Q: The target is a response regulator transcription factor from Microbacterium.

Target sequence: MPRRHSANPGALRVRPTLSPLPELTSREQEVLEALGEGKSTSEIAAALHLSVGTVKGYLSSIMAKWNARDRVQVIVLAVRSGALVLT

Starting minibinder: SNSKKAKGGLTDDDADFISDFPGLTRERVDEYAEEVLEEDGDPELAKKVYKVLMKILKKLEEKMAA

Co-folded model of the target and the binder:
């Protein structure tokens, strides 16, 4: 539970910036964008003409590349890094 | 609304969506947005994270209410 506030005046801590994230393939990017629209795995599969298993495989690849634990964290990282452009 | 209140539409696909975003609550959305603000120091980016996660949360709430 990250409830920390930086209120320690005696400790100068360099916060780690978000490490450069590995680039995604074109298919991974398409899956990421559909995920960011709030589509389910089944909806992504239908939209991209892929099987559900294939979409899950792309999501797992993204999570492995970005060291993300779940799809929420994938979305957060994508927005922070600019991989998912929101208007 | 072609909602599938019969068994076919509420089974595997809805369960998959819910399991894709386990434990996503309004409190968790707020925590992610605050974390972005603290880590990146960028209020506009935190707002974007908030907006996308709230969109997903609303869909989860709709599916769980059906």

A: All structures and binding outcomes here are computed predictions, not measurements.

Q: Is the binder with S3K, F21Y and D40E predicted to bind better, worse or the same as the starting design?

A: About the same, so the start remains the baseline. Tyr21 keeps Phe21's packing against the target's Arg71 and Val72 but loses Leu35 and Ile75. Glu40 preserves the salt bridge to target Arg80, which binder Glu39 joins. Position 3 makes no lasting contact.

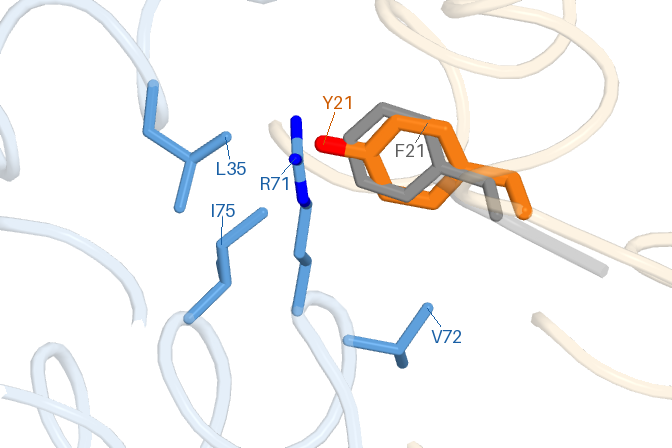
F21Y, with the old side chain gray, the new one orange, and target Leu35, Arg71, Val72 and Ile75 blue. Here and below, any dashes link polar atoms that lie close in one sampled model; only those that persist from model to model count as bonds in the text.

Q: What affinity change is expected from E31K, L53E and K55A?

A: A large decrease. Glu53 puts a charge where leucine met the target's hydrophobic Val72, and Ala55 drops a hydrogen bond to target Glu37's backbone. Either could be costly. Position 31 stays off the interface.

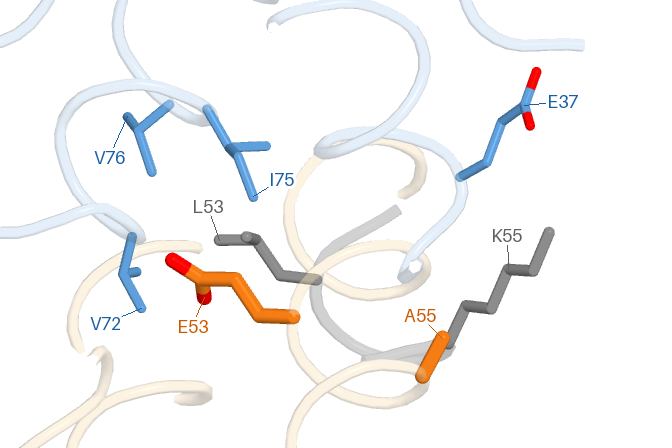
L53E and K55A with target Glu37, Val72, Ile75 and Val76.

Q: Should I prioritize D16S, D20E and F21Y?

A: Yes, predicted binding rises, and this becomes the baseline. Glu20 keeps aspartate's links to the target's Thr41 and Arg71 and adds a hydrogen bond to Thr41's backbone, so its longer reach may help. Ser16 gives up a marginal contact, Tyr21 again touches less than phenylalanine, and binder Leu24 leaves target Val72.

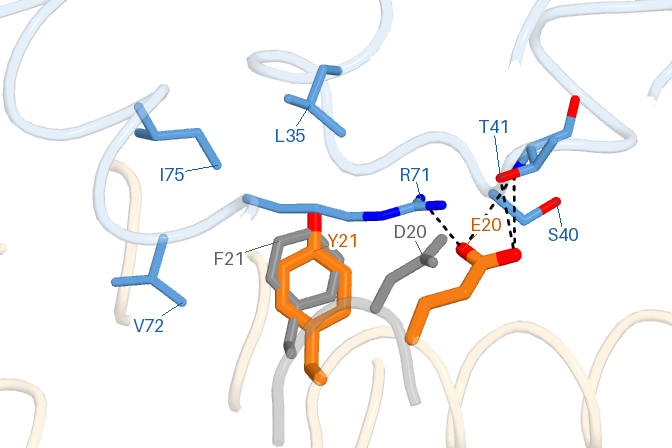
F21Y and D20E with target Leu35, Thr41, Arg71, Val72 and Ile75.

Q: Is complex formation favored or disfavored by E39K, L53W and K59Q?

A: Disfavored, in the prediction. Trp53 adds contact with the target's Val76 and a hydrogen bond to Val72's backbone. However, Lys39 loses the salt bridge to target Arg80, and Gln59 loses both the bridge to target Glu43 and the hydrogen bond to Gly38's backbone. Those losses may outweigh the extra packing.

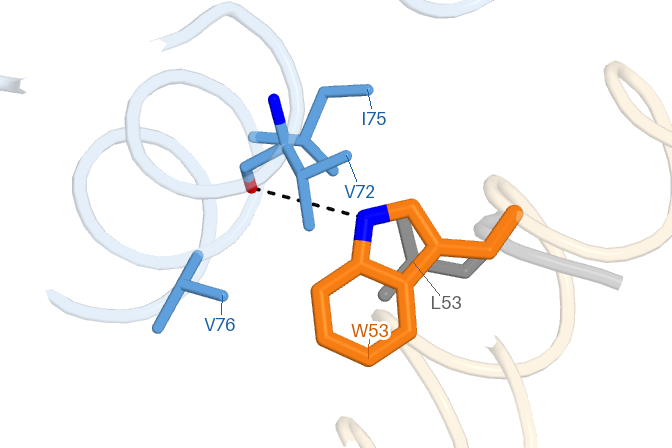
L53W with target Val72, Ile75 and Val76.

Q: What's the binding outcome of E20Q, Y32K and L53V?

A: A large predicted reduction, with no reliable placement of the binder, so the new contacts are unknown. The edits neutralize the partner of target Arg71, put a charge where Tyr32 covered target Val72 and Val76, and shorten a hydrophobic side chain. Any of these might contribute.

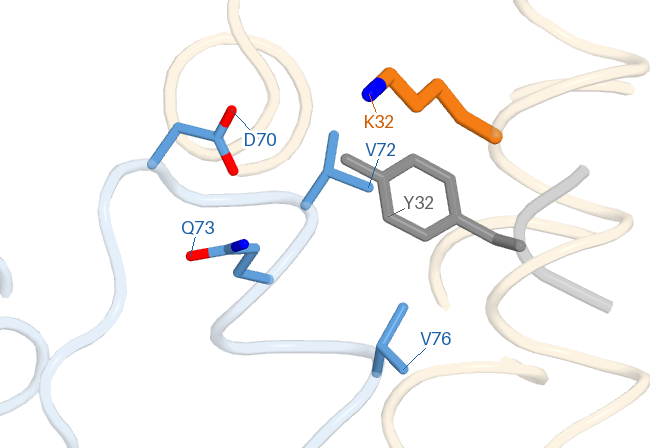
Y32K laid onto the baseline's pose, with target Asp70, Val72, Gln73 and Val76.

Q: How does a trial of F17N, V52M and K59N compare with the baseline?

A: Predicted binding is worse. The binder shifts, and Met52 trades the target's Ile75 for Val79 and Leu84, while Asn17 still meets target Ser40. Asn59 bonds to target Glu37's backbone instead of Gly38's and loses the Glu43 salt bridge, a plausible cost.

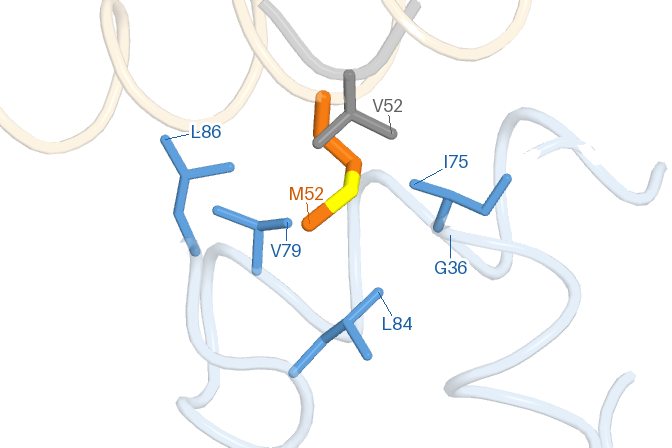
V52M with target Gly36, Ile75, Val79, Leu84 and Leu86.

Q: What is expected of affinity with E20V, Y32Q and L53Y?

A: A steep drop. In a shifted pose, Tyr53 gains hydrogen bonds to the target's backbone, and Gln32 still lies against target Val72 and Val76. Val20 merely rests on target Thr41, without glutamate's hydrogen bonds or its bridge to Arg71, and the new contacts apparently cannot compensate.

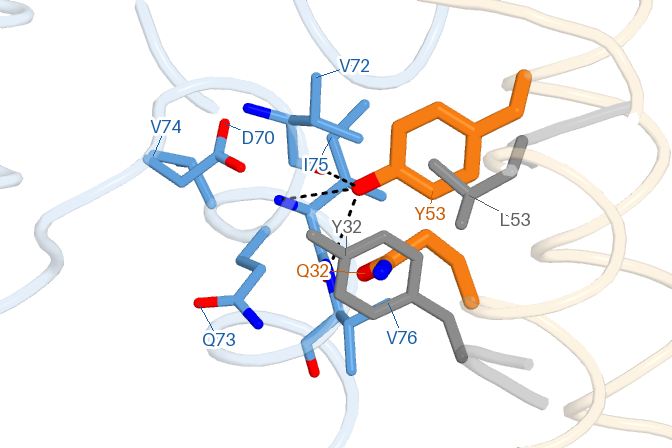
L53Y and Y32Q with target Val72, Ile75 and Val76.

Q: Do E20Q and D40W deserve priority?

A: No, predicted binding falls sharply. Gln20 hydrogen bonds to the target's Thr41 and Arg71, and Trp40 leans on target Arg80, but both original salt bridges are gone. This suggests that touching these arginines is a poor substitute for pairing with their charge.

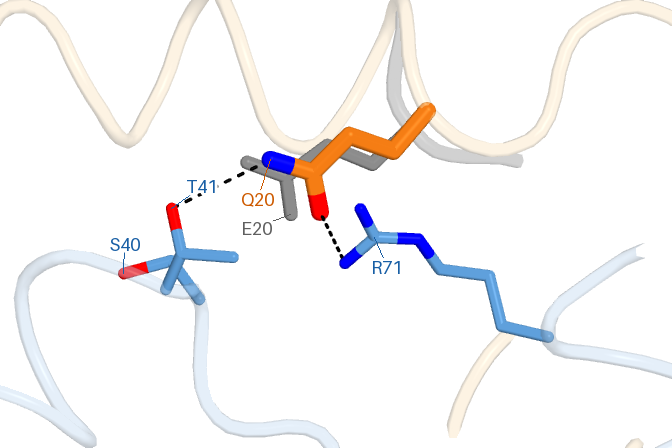
E20Q with target Ser40, Thr41 and Arg71.

Q: Do Y32W, D40T and K48Q favor or disfavor the complex?

A: They are predicted to favor it, giving a new baseline. The larger ring of Trp32 adds the target's Gln73 to Val72 and Val76, and Gln48 reaches target Val79 as well as Leu86. Thr40 touches target Arg80 without a salt bridge, perhaps tolerable because binder Glu39 also pairs with that arginine.

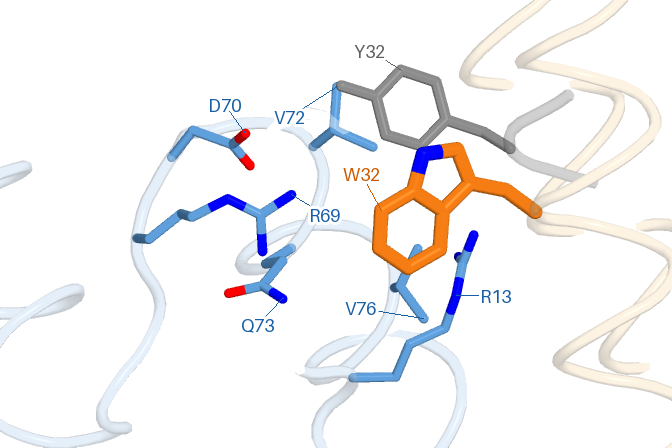
Y32W with target Val72, Gln73 and Val76.

Q: What happens to binding with D13N and K59R?

A: No meaningful shift is predicted, so the baseline stands. Arg59 reproduces lysine's bonds to the target's Gly38 backbone and Glu43, suggesting that either positive side chain serves. Position 13 only grazes target Ser42, before and after.

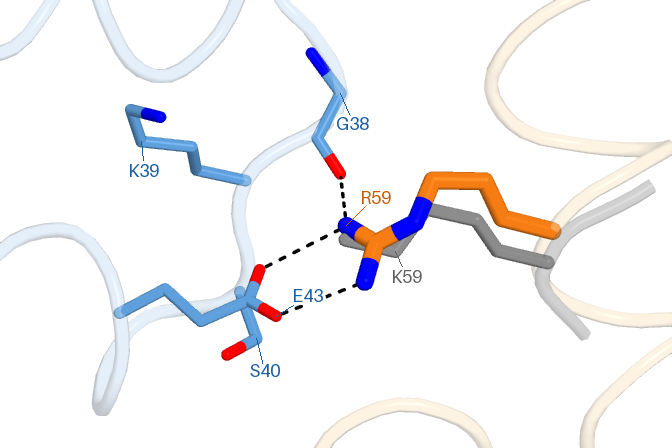
K59R with target Gly38 and Glu43.

Q: Is a variant with E31Q, L45K and V49N better, worse or the same?

A: Far worse in the prediction, and its placement is too uncertain to read contacts from. In the baseline, Leu45 and Val49 cover the target's Val79, with Val49 also on Val76, while Glu31 has no stable partner. Charged or polar replacements probably suit that hydrophobic patch poorly.

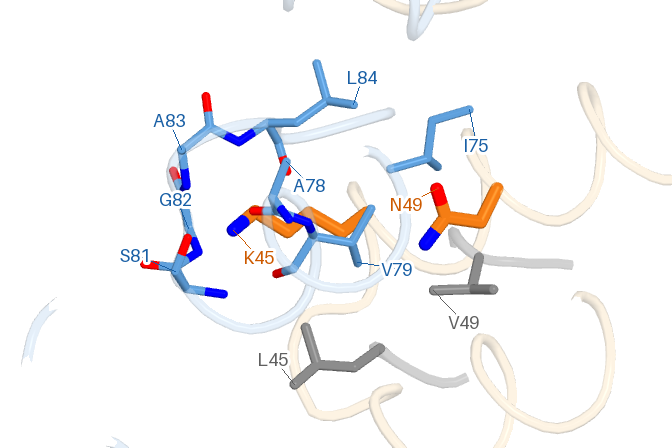
L45K and V49N laid onto the baseline's pose, with target Ile75, Val79 and Leu84.

Q: What affinity change is expected for E20W, R28T and K59E?

A: A large decrease. The binder shifts, and Trp20 spreads onto the target's Lys56 and Leu59 but forfeits the polar bonds to Thr41 and Arg71. Glu59 loses its bonds to target Gly38 and Glu43 and may repel the latter. Position 28 has no firm contact either way.

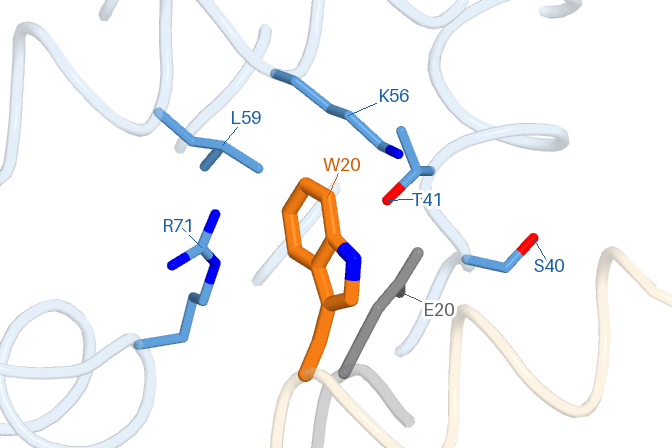
E20W with target Thr41, Lys56, Leu59 and Arg71.

Q: When choosing binders to make, should I prioritize R28Q, E31P and L45M?

A: No, computed binding is much weaker. The contacts don't explain it: Met45 keeps the target's Val79 and adds Arg80, and the other positions stay clear of the target. Pro31 may disrupt the binder's second helix.

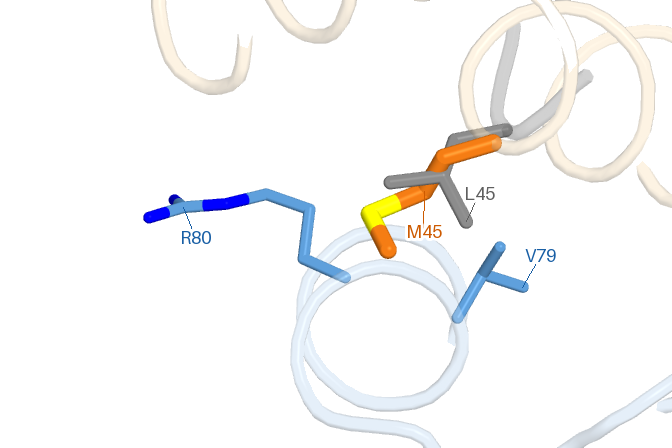
L45M with target Val79 and Arg80.

Q: Is complex formation helped or hindered by V52I and K58R?

A: Helped, according to the prediction, and both edits enter the baseline. Like valine, Ile52 sits against the target's Gly36, Ile75 and Leu86, while position 58 remains uninvolved. Isoleucine may fill the space better, though the unchanged contacts leave the cause open.

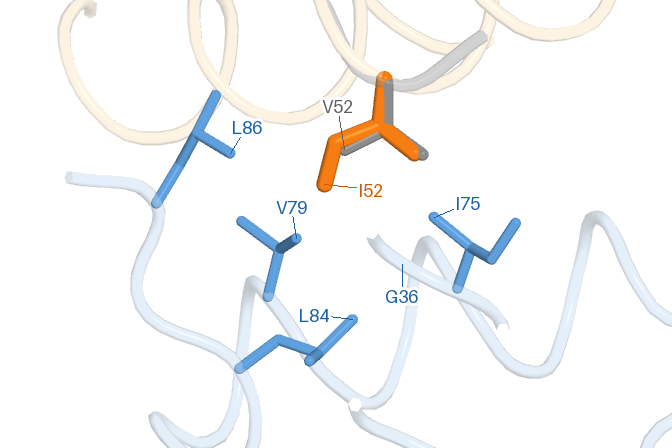
V52I with target Gly36, Ile75 and Leu86.

Q: What's the outcome of W32M, K51D and I52R?

A: An improvement in predicted binding, so these carry forward. Arg52 keeps isoleucine's contacts, adds the target's Leu84 and hydrogen bonds to Gly36's backbone, plausibly packing with its stem and bonding with its tip. Met32 retains target Val72 and Val76 but not Gln73, and Asp51 lets go of target Leu86. Binder Arg28 now forms a salt bridge with target Asp70 and touches Val72, which may also help.

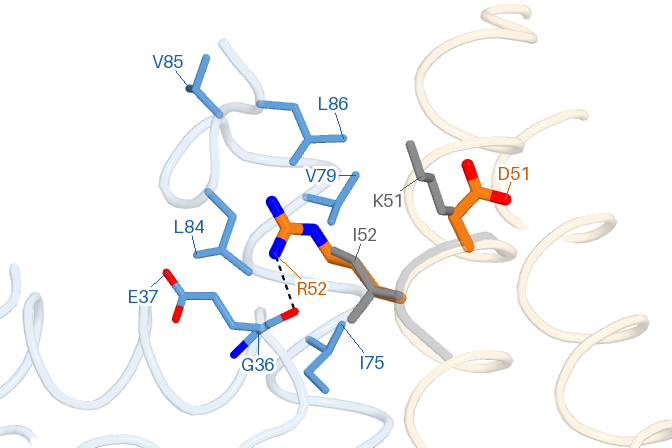
I52R and K51D with target Gly36, Ile75, Leu84 and Leu86, the old binder laid onto the new pose.

Q: Do R28W, T40V and G41Q make binding better, worse or the same?

A: Much worse, as modelled. Trp28 stays on the target's Val72 but loses the Asp70 bridge, and Val40 loses a faint contact with target Arg80. Packing also thins at binder Met32, Arg52 and Ile56. Position 41 is outside the interface, but its loop may need glycine's flexibility.

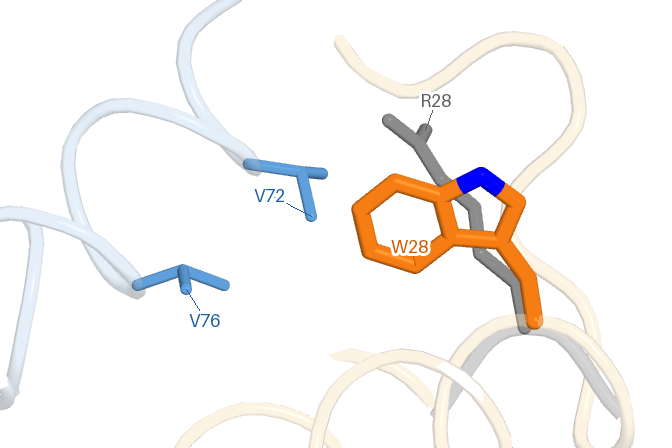
R28W with target Val72 and Val76, the old binder laid onto the new pose.

Q: How is affinity expected to respond to F17Q, R28Y and E38W?

A: With a large decrease. Gln17 keeps the target's Ser40 and Trp38 finds target Arg15, but Tyr28 swaps the bridge to target Asp70 for a hydrogen bond. The binder's third helix also loses some packing on target Ile75, Val76 and Val79. Both losses could matter.

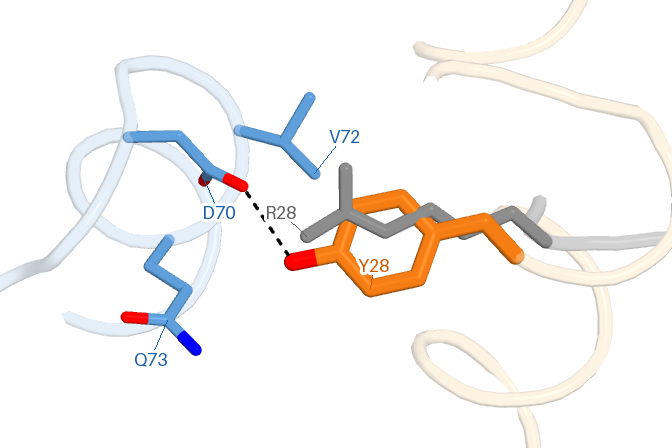
R28Y with target Asp70, Val72 and Gln73.

Q: Which design is best overall?

A: The one carrying D16S, D20E, F21Y, Y32M, D40T, K48Q, K51D, V52R and K58R, which is predicted to bind far better than the start, with a confidently modelled interface.

Final sequence: SNSKKAKGGLTDDDASFISEYPGLTRERVDEMAEEVLEETGDPELAKQVYDRLMKILRKLEEKMAA

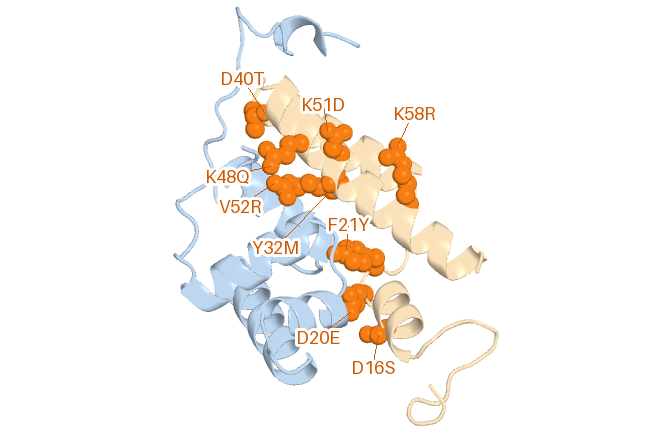
The final complex, with the target pale blue, the binder pale orange and side chains that differ from the start as orange spheres.

Q: What does this target want from a binder?

A: The predictions favor covering the target's hydrophobic Val72, Ile75, Val76 and Val79 with largely nonpolar side chains, here the binder's Tyr21, Met32, Leu45, Val49 and Leu53. Around that patch they favor complementary charges: binder Glu20 for target Arg71, Glu39 for Arg80, Arg28 for Asp70, and lysine or arginine at 59 for Glu43. The binder's long Arg52 and Lys55 add hydrogen bonds to the target's backbone at Gly36 and Glu37.

The edits come in groups, so individual roles are inferred. Still, the predictions argue against removing the charge at binder positions 20, 28 or 59, placing polar residues at 45, 49 or 53, putting proline within a helix, and counting on extra bulk to replace a salt bridge.